# Substitutions at a minibinder's interface with an Enterococcus EIIB protein

The target is a PTS EIIB type-2 domain-containing protein from Enterococcus.

Target sequence: MIMEKKNILVVCGNGAATSTMVLQTLKEMFDEKGVRVELAQKKVQEVNELIKDDYYDMVVSTSGTDFVNPHSIPVFSGVPLLTGLGKEQMLDDVLAALK

Starting binder sequence: SNIERRARRIVSIIKRAMANGESDEAIVDQLEDIFDNLSDDTFRQVVEFILKNYDEDVVDVFLAAVFLYRKRRARRRHQ

Modelled complex:
Amino acid sequence: MIMEKKNILVVCGNGAATSTMVLQTLKEMFDEKGVRVELAQKKVQEVNELIKDDYYDMVVSTSGTDFVNPHSIPVFSGVPLLTGLGKEQMLDDVLAALK
Amino acid sequence: SNIERRARRIVSIIKRAMANGESDEAIVDQLEDIFDNLSDDTFRQVVEFILKNYDEDVVDVFLAAVFLYRKRRARRRHQ
Repeated sequence: MIMEKKNILVVCGNGAATSTMVLQTLKEMFDEKGVRVELAQKKVQEVNELIKDDYYDMVVSTSGTDFVNPHSIPVFSGVPLLTGLGKEQMLDDVLAALK
Repeated sequence: SNIERRARRIVSIIKRAMANGESDEAIVDQLEDIFDNLSDDTFRQVVEFILKNYDEDVVDVFLAAVFLYRKRRARRRHQ
């Protein structure tokens, strides 16, 4: 079964390398699982405006998860991908939420 | 507490490195021995304490350092 391409919003704070690290980790996992994704990196200040539309399938954020979210888009912390703590469970939950 | 004391030491190193404009790799150089000497359980508790108790700028640098440390440690196991 060919899955439709998923659009994922990756969010970090200012000036940090951590969003690149999160993007790399997610890209590796999605490539391994054969999930087609487009990953967009944005600053945390832009998120509420960007998710007013029902365009994104998911948000992964290292800068909090409490956004104004009228379409109930799934939101995950990216912190487990950086620390390794709870990483496997977080990635399982991400895959489940994209189905 | 022991967790708080270890967290303060790590954050002190990070704040000084940030003030001096040091690279993420230079920060990991200074933290590697500290991380290597923590049990897995103590490491987890220190991570959780730092995430809860410090400003986003410090936390972002800390998380980058932990990620880079984890990559270094994985490479050492393949020598």

All structures and outcomes here come from computational prediction, and none has been measured.

## The nonpolar surface around target M21, L82 and L85

Under V47I, L63M and V66I, predicted binding to the target is far worse. In the starting binder, V47 on helix 3 rests against target T83 and L85. On helix 4, L63 sits against target V79 and L82, while V66 only grazes target L82 and T83. The variant cannot be placed reliably on the target. All three substitutions stay hydrophobic, which suggests a problem of shape, but none can be blamed individually.

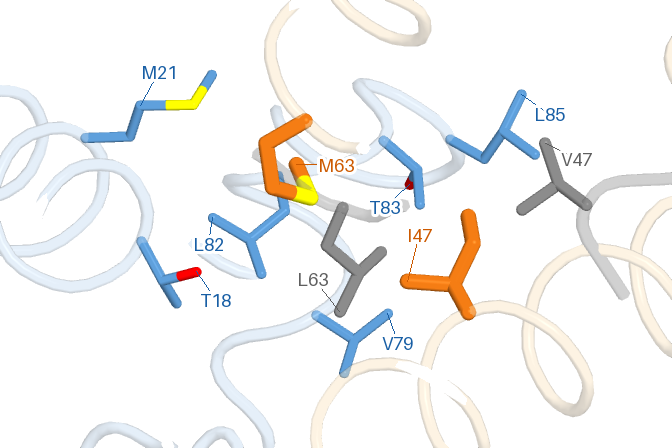
L63M and V47I near target V79, L82, T83 and L85, with old side chains in gray, new ones in orange and target residues in blue. Only one of the repeated predictions is pictured each time, with dashes for its possible hydrogen bonds; the text follows the consensus of the predictions, so the two can differ.

The combination of D60A, F67Q and L68E on helix 4 is predicted to hurt binding badly. Binder F67 and L68 both lie against target M21, and F67 also reaches target L82, whereas D60 just brushes target N14 and T18. No dependable complex emerges for the variant. Putting polar groups against methionine and leucine is a plausible cause, although D60A may contribute.

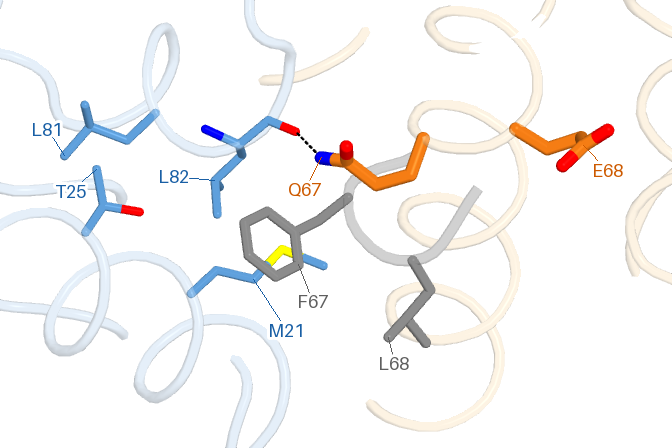
F67Q and L68E beside target M21, T25, L81 and L82.

Once V47A is in the sequence, affinity is expected to be much lower. Alanine lacks the two methyl groups that valine offers to target T83 and L85, and the binder's placement becomes uncertain. Since this is a single substitution, that small nonpolar contact seems to matter a great deal.

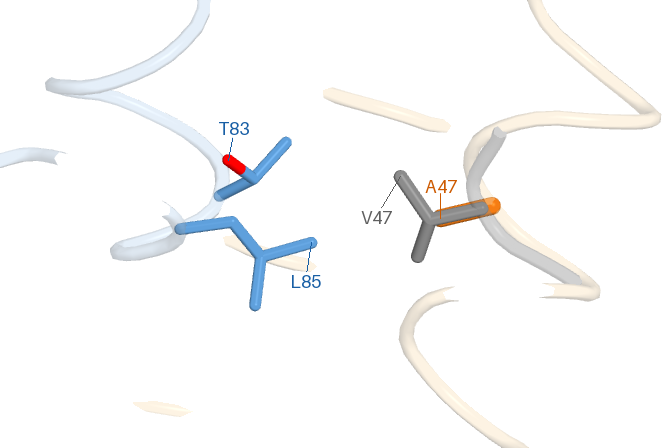
V47A near target T83 and L85, with the variant superimposed on the parent's position.

Introduced into this binder, L63I is a large setback for modelled binding. Leucine contacts target V79 and L82, while isoleucine keeps L82 but exchanges V79 for target T18 and M21. The binder shifts, bringing its D40, F43 and E56 against target L85, T83 and N14, respectively. Meanwhile, binder R44 and V47 lose target L85, and A64 loses target M21. Branching closer to the backbone apparently disturbs the fit even at the same volume.

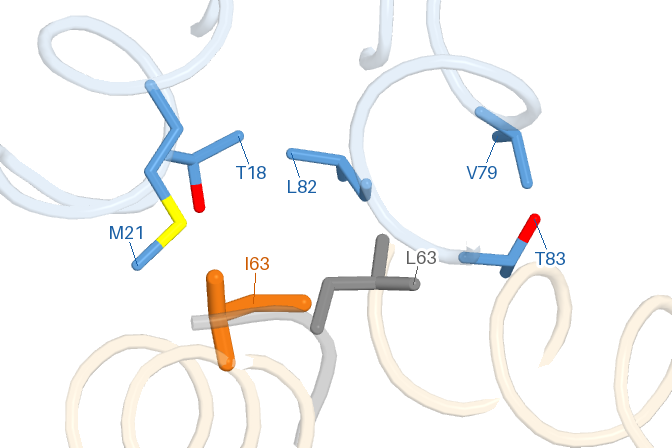
L63I among target T18, M21, V79, L82 and T83.

## Helices 3 and 4 opposite target S63, T83 and L85

Taken as a set, R44K, E56V and R70K appear to disfavor binding strongly in the prediction. Binder K44 retains the contact with target L85, but V56 gives up a hydrogen bond to target S63. Binder R70 donates hydrogen bonds to the backbone of target L82 and T83, whereas K70 merely leans on T83. A new contact between binder L51 and target V79 does not compensate. The lost hydrogen bonds are the likely cost, as lysine preserves arginine's charge but not its broad array of donors.

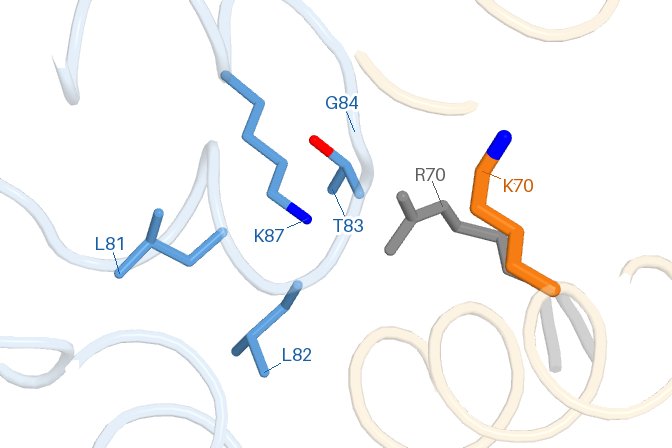
R70K beside target L81, L82, T83, G84 and K87.

With E56F, A64L and V66I applied, computed binding is reduced. Binder F56 touches target S63 without the former hydrogen bond, and I66 now settles against target T83. L64 meets target M21 as alanine does, but binder L68 loses its own contact there. The larger residue at 64 may crowd out its neighbor, though this variant cannot separate the three effects.

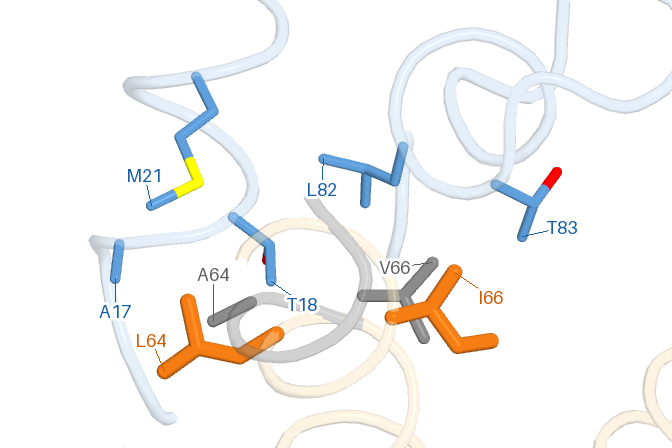
A64L and V66I with target A17, T18, M21, L82 and T83.

Under R44F, binding is predicted to be far worse. Binder R44 on helix 3 lies against target L85, and the phenylalanine variant has no trustworthy placement. A ring might seem a natural partner for leucine, but arginine's long, flexible chain may fit where a rigid ring does not.

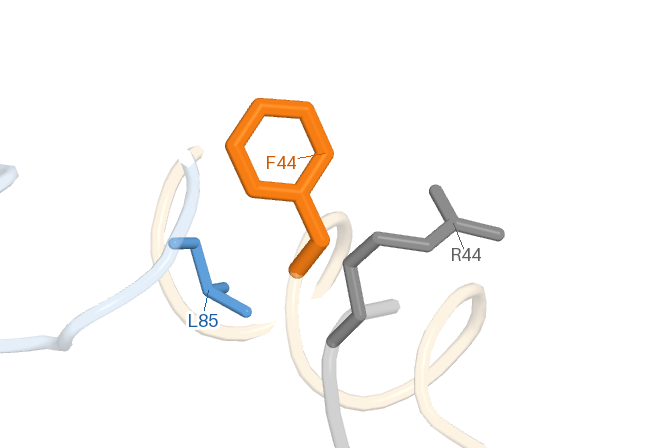
R44F next to target L85.

The change to L51N, E56G and R70E hurts predicted binding severely. The binder adopts a different arrangement, in which N51 hydrogen bonds to target N14 and the backbone of T62, replacing leucine's slight contact with target V79. Binder G56 lacks the bond to target S63. E70 still touches target T83, but a carboxylate cannot donate hydrogen bonds to backbone carbonyls. The new polar contacts apparently do not repay these losses.

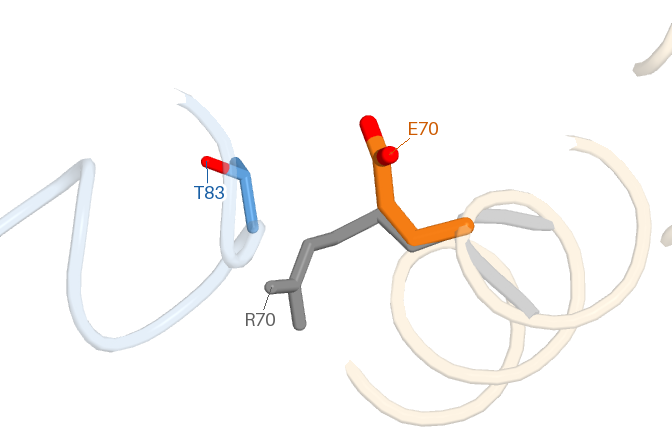
R70E near target T83, with the old binder superimposed on the new arrangement.

Once F43Y is in the sequence, predicted affinity is higher. Binder F43 on helix 3 has no consistent contact with the target, but tyrosine hydrogen bonds to the backbone of target T83 and rests against L85. The added hydroxyl probably anchors the ring where it can also cover the leucine. This variant replaces the starting design as the parent sequence.

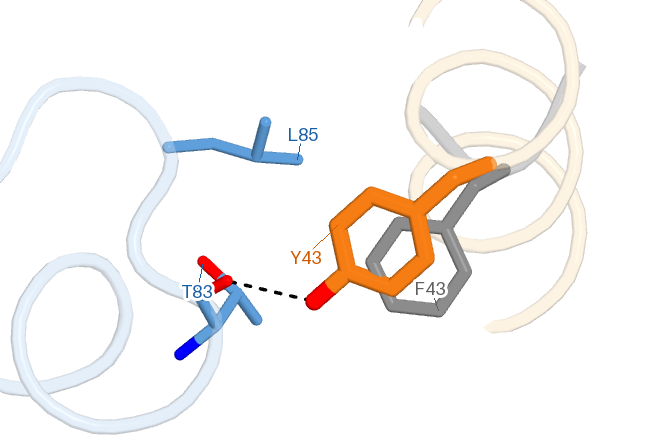
F43Y beside target T83 and L85.

Introduced into this new parent, R72A is roughly neutral for predicted binding. Neither arginine nor alanine at this helix 4 position engages the target steadily, so there seems little to gain or lose. The parent sequence keeps R72.

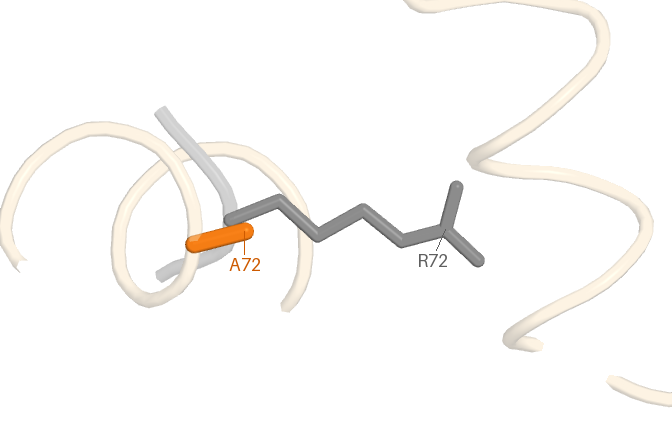
R72A on the binder, with no target residue near enough to show.

Taken on its own, Y43R appears to disfavor modelled binding. Both the hydrogen bond to target T83 and the contact with target L85 disappear. Arginine can donate hydrogen bonds and phenylalanine has a ring, yet neither holds a contact here. The position seems to need the donor and the ring together, as tyrosine presents them.

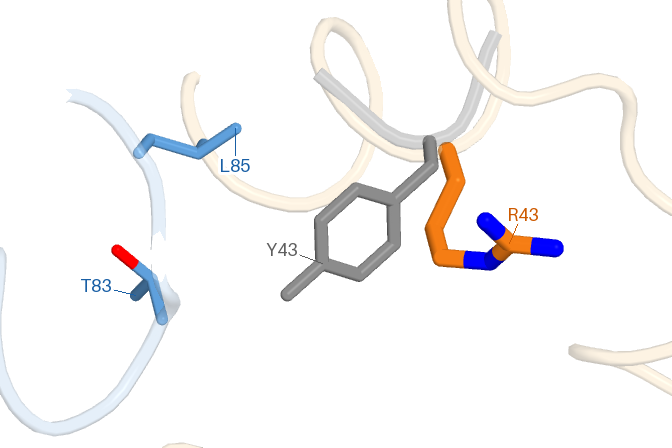
Y43R beside target T83 and L85.

## The region around target T18 and the binder's periphery

With D24H, F35L and D60E applied, binding is expected to be enhanced. On helix 2, H24 only skims target A17, as aspartate does, and position 35 stays out of contact. The visible difference is on helix 4, where D60 makes only glancing contacts but E60 lies against target T18 and hydrogen bonds to both its side chain and its backbone. One extra methylene plausibly brings the carboxylate within reach, although D60E is not tested alone. All three substitutions join F43Y in the parent sequence.

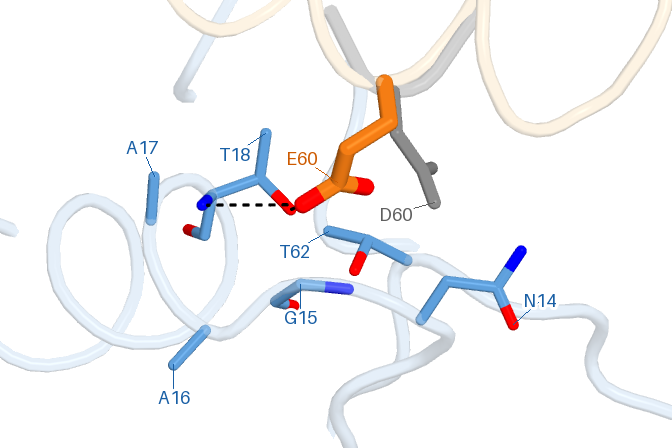
D60E with target N14, G15, A16, A17, T18 and T62.

Under R6K, I34R and E48N, predicted binding is essentially unaffected. These binder positions, on helices 1, 2 and 3 respectively, make no lasting contact with the target before or after. That probably explains why even changes of charge are tolerated. None is carried forward.

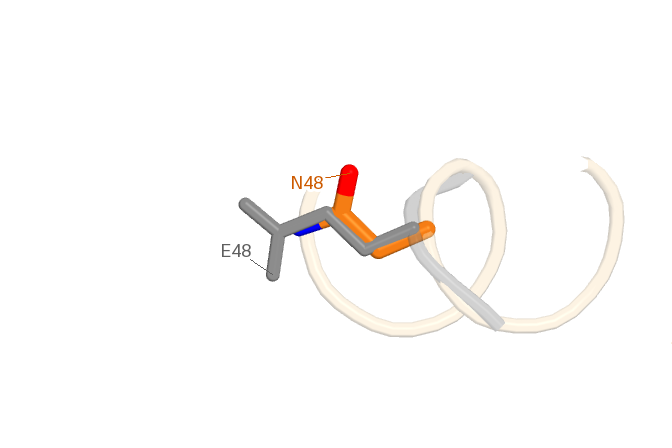
E48N on the binder, with no target residue within drawing range.

The combination of L51F, E56K and E60F is computed to hurt binding greatly. Binder F51 makes fuller contact with target V79, while K56 loses a faint contact with target N14. F60 lies against target T62 and abandons the hydrogen bonds to T18, and binder V47 comes away from target T83. Losing the polar anchor at 60 is a likely contributor, and the added aromatic contacts do not offset the damage.

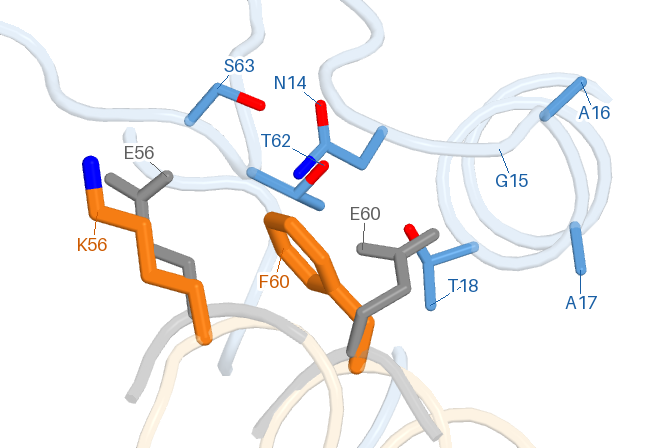
E60F and E56K near target N14, T18, T62 and S63.

Once H24L, R44W and A64V are in the sequence, modelled affinity is much lower. Binder L24 loses a marginal contact with target A17, while W44 and V64 still meet target L85 and M21, respectively. However, the unchanged binder E60 loses its close packing and side-chain hydrogen bond with target T18. Extra bulk at 44 or 64 may prevent helix 4 from seating properly, so the harm could arise away from the substituted site.

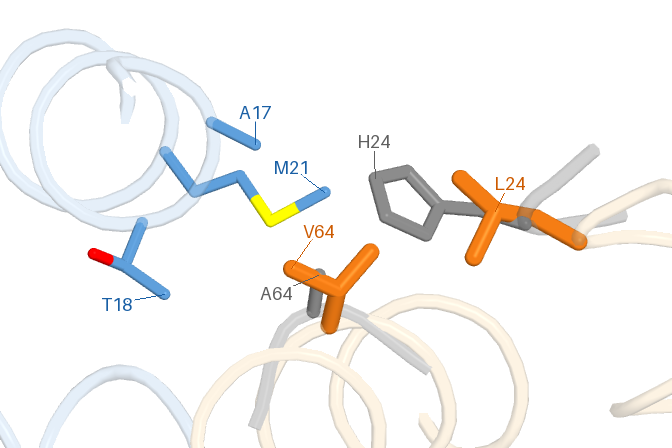
A64V and H24L with target A17, T18 and M21.

## Target V79 through K87 and nearby M21

Introduced into this binder, R70S is a major setback for predicted binding. In the current parent, R70 hydrogen bonds to the backbone of target L81, L82 and T83 and lies along T83 and G84. Serine keeps only the bond to L82 and the contact with T83. Binder V47, L63 and A64 also lose target L85, V79 and M21, respectively, while binder D40, L51 and E56 pick up contacts. Arginine's reach and multiple donors seem to outweigh any repulsion from nearby target K87.

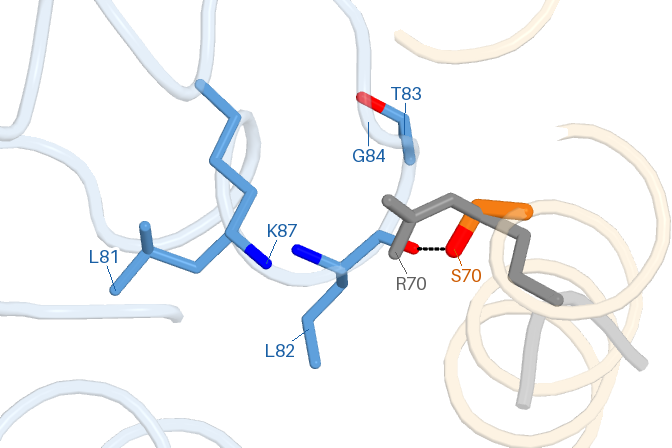
R70S beside target L81, L82, T83, G84 and K87.

Taken on its own, L51M appears to be about neutral for computed binding. Methionine at this helix 3 position settles against target V79, which leucine hardly reaches. The added contact brings no clear benefit, for reasons the contacts do not reveal, and the parent sequence keeps L51.

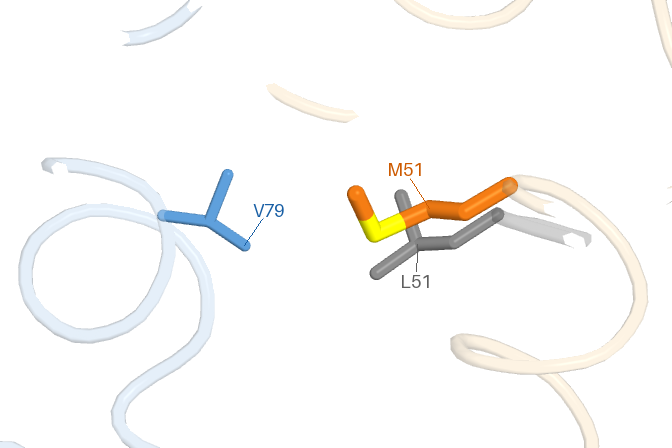
L51M next to target V79.

With F67E applied, predicted binding is sharply reduced. The binder's ring spans target M21 and L82, and with glutamate in its place no reliable complex is found. Removing that nonpolar surface and placing a charge against two hydrophobic side chains are both likely to be costly. This agrees with the earlier variant containing F67Q, and here position 67 is isolated.

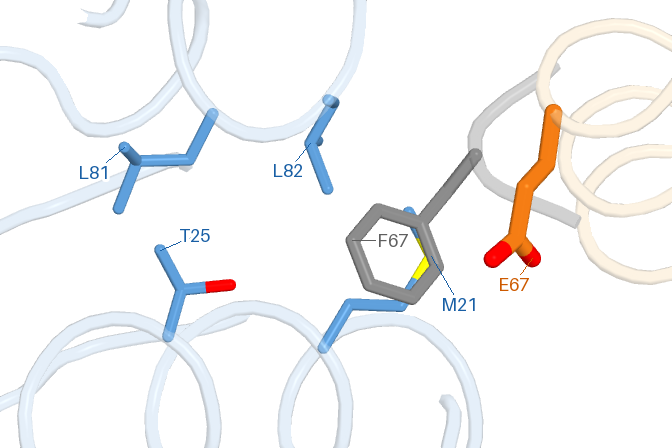
F67E among target M21, T25, L81 and L82.

Under R8E, T42V and L51M, modelled binding is about the same. Binder positions 8 and 42 have no persistent target contact in either form, and M51 again rests on target V79. The result matches L51M alone, and the parent sequence is retained.

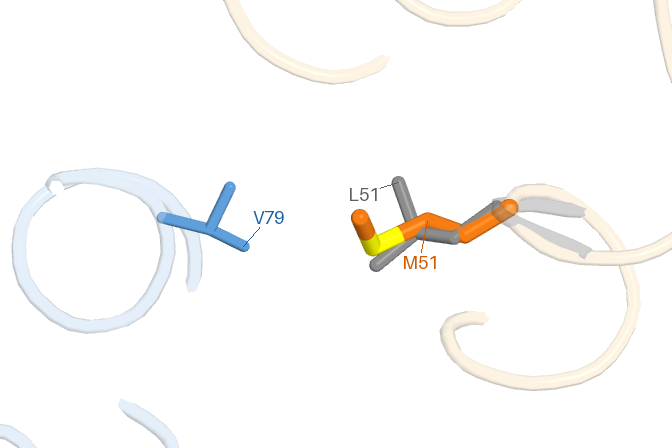
L51M and target V79 in the variant that also carries R8E and T42V.

## The interface as a whole

The best design carries D24H, F35L, F43Y and D60E. It is predicted to bind far better than the starting binder, and its interface is modelled with confidence.

Final binder sequence: SNIERRARRIVSIIKRAMANGESHEAIVDQLEDILDNLSDDTYRQVVEFILKNYDEDVVEVFLAAVFLYRKRRARRRHQ

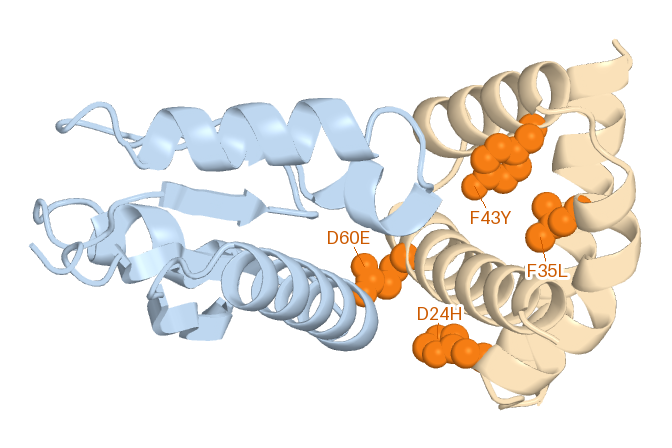
The final complex, with the target in pale blue, the binder in pale orange and side chains that differ from the start as orange spheres.

The predictions favor a closely fitted nonpolar core on binder helices 3 and 4. Valine at 47 covers target T83 and L85, and the flexible R44 also lies on L85. Leucine at 63 meets target V79 and L82, while phenylalanine at 67 bridges target L82 and M21. A small A64 and a hydrophobic L68 complete the cover of target M21, though these two are only tested alongside other substitutions.

Around that core, the predictions favor side chains that can hydrogen bond to the target's backbone: tyrosine at 43 for target T83, arginine at 70 for target L81 through T83, and probably glutamate at 60 for target T18.

They argue against shrinking binder V47, altering the branching of L63, putting a large ring at 44, making F67 polar, or replacing Y43 or R70. Extra contact from binder position 51 offers no evident gain, and neither do the variants that change only residues remaining clear of the target.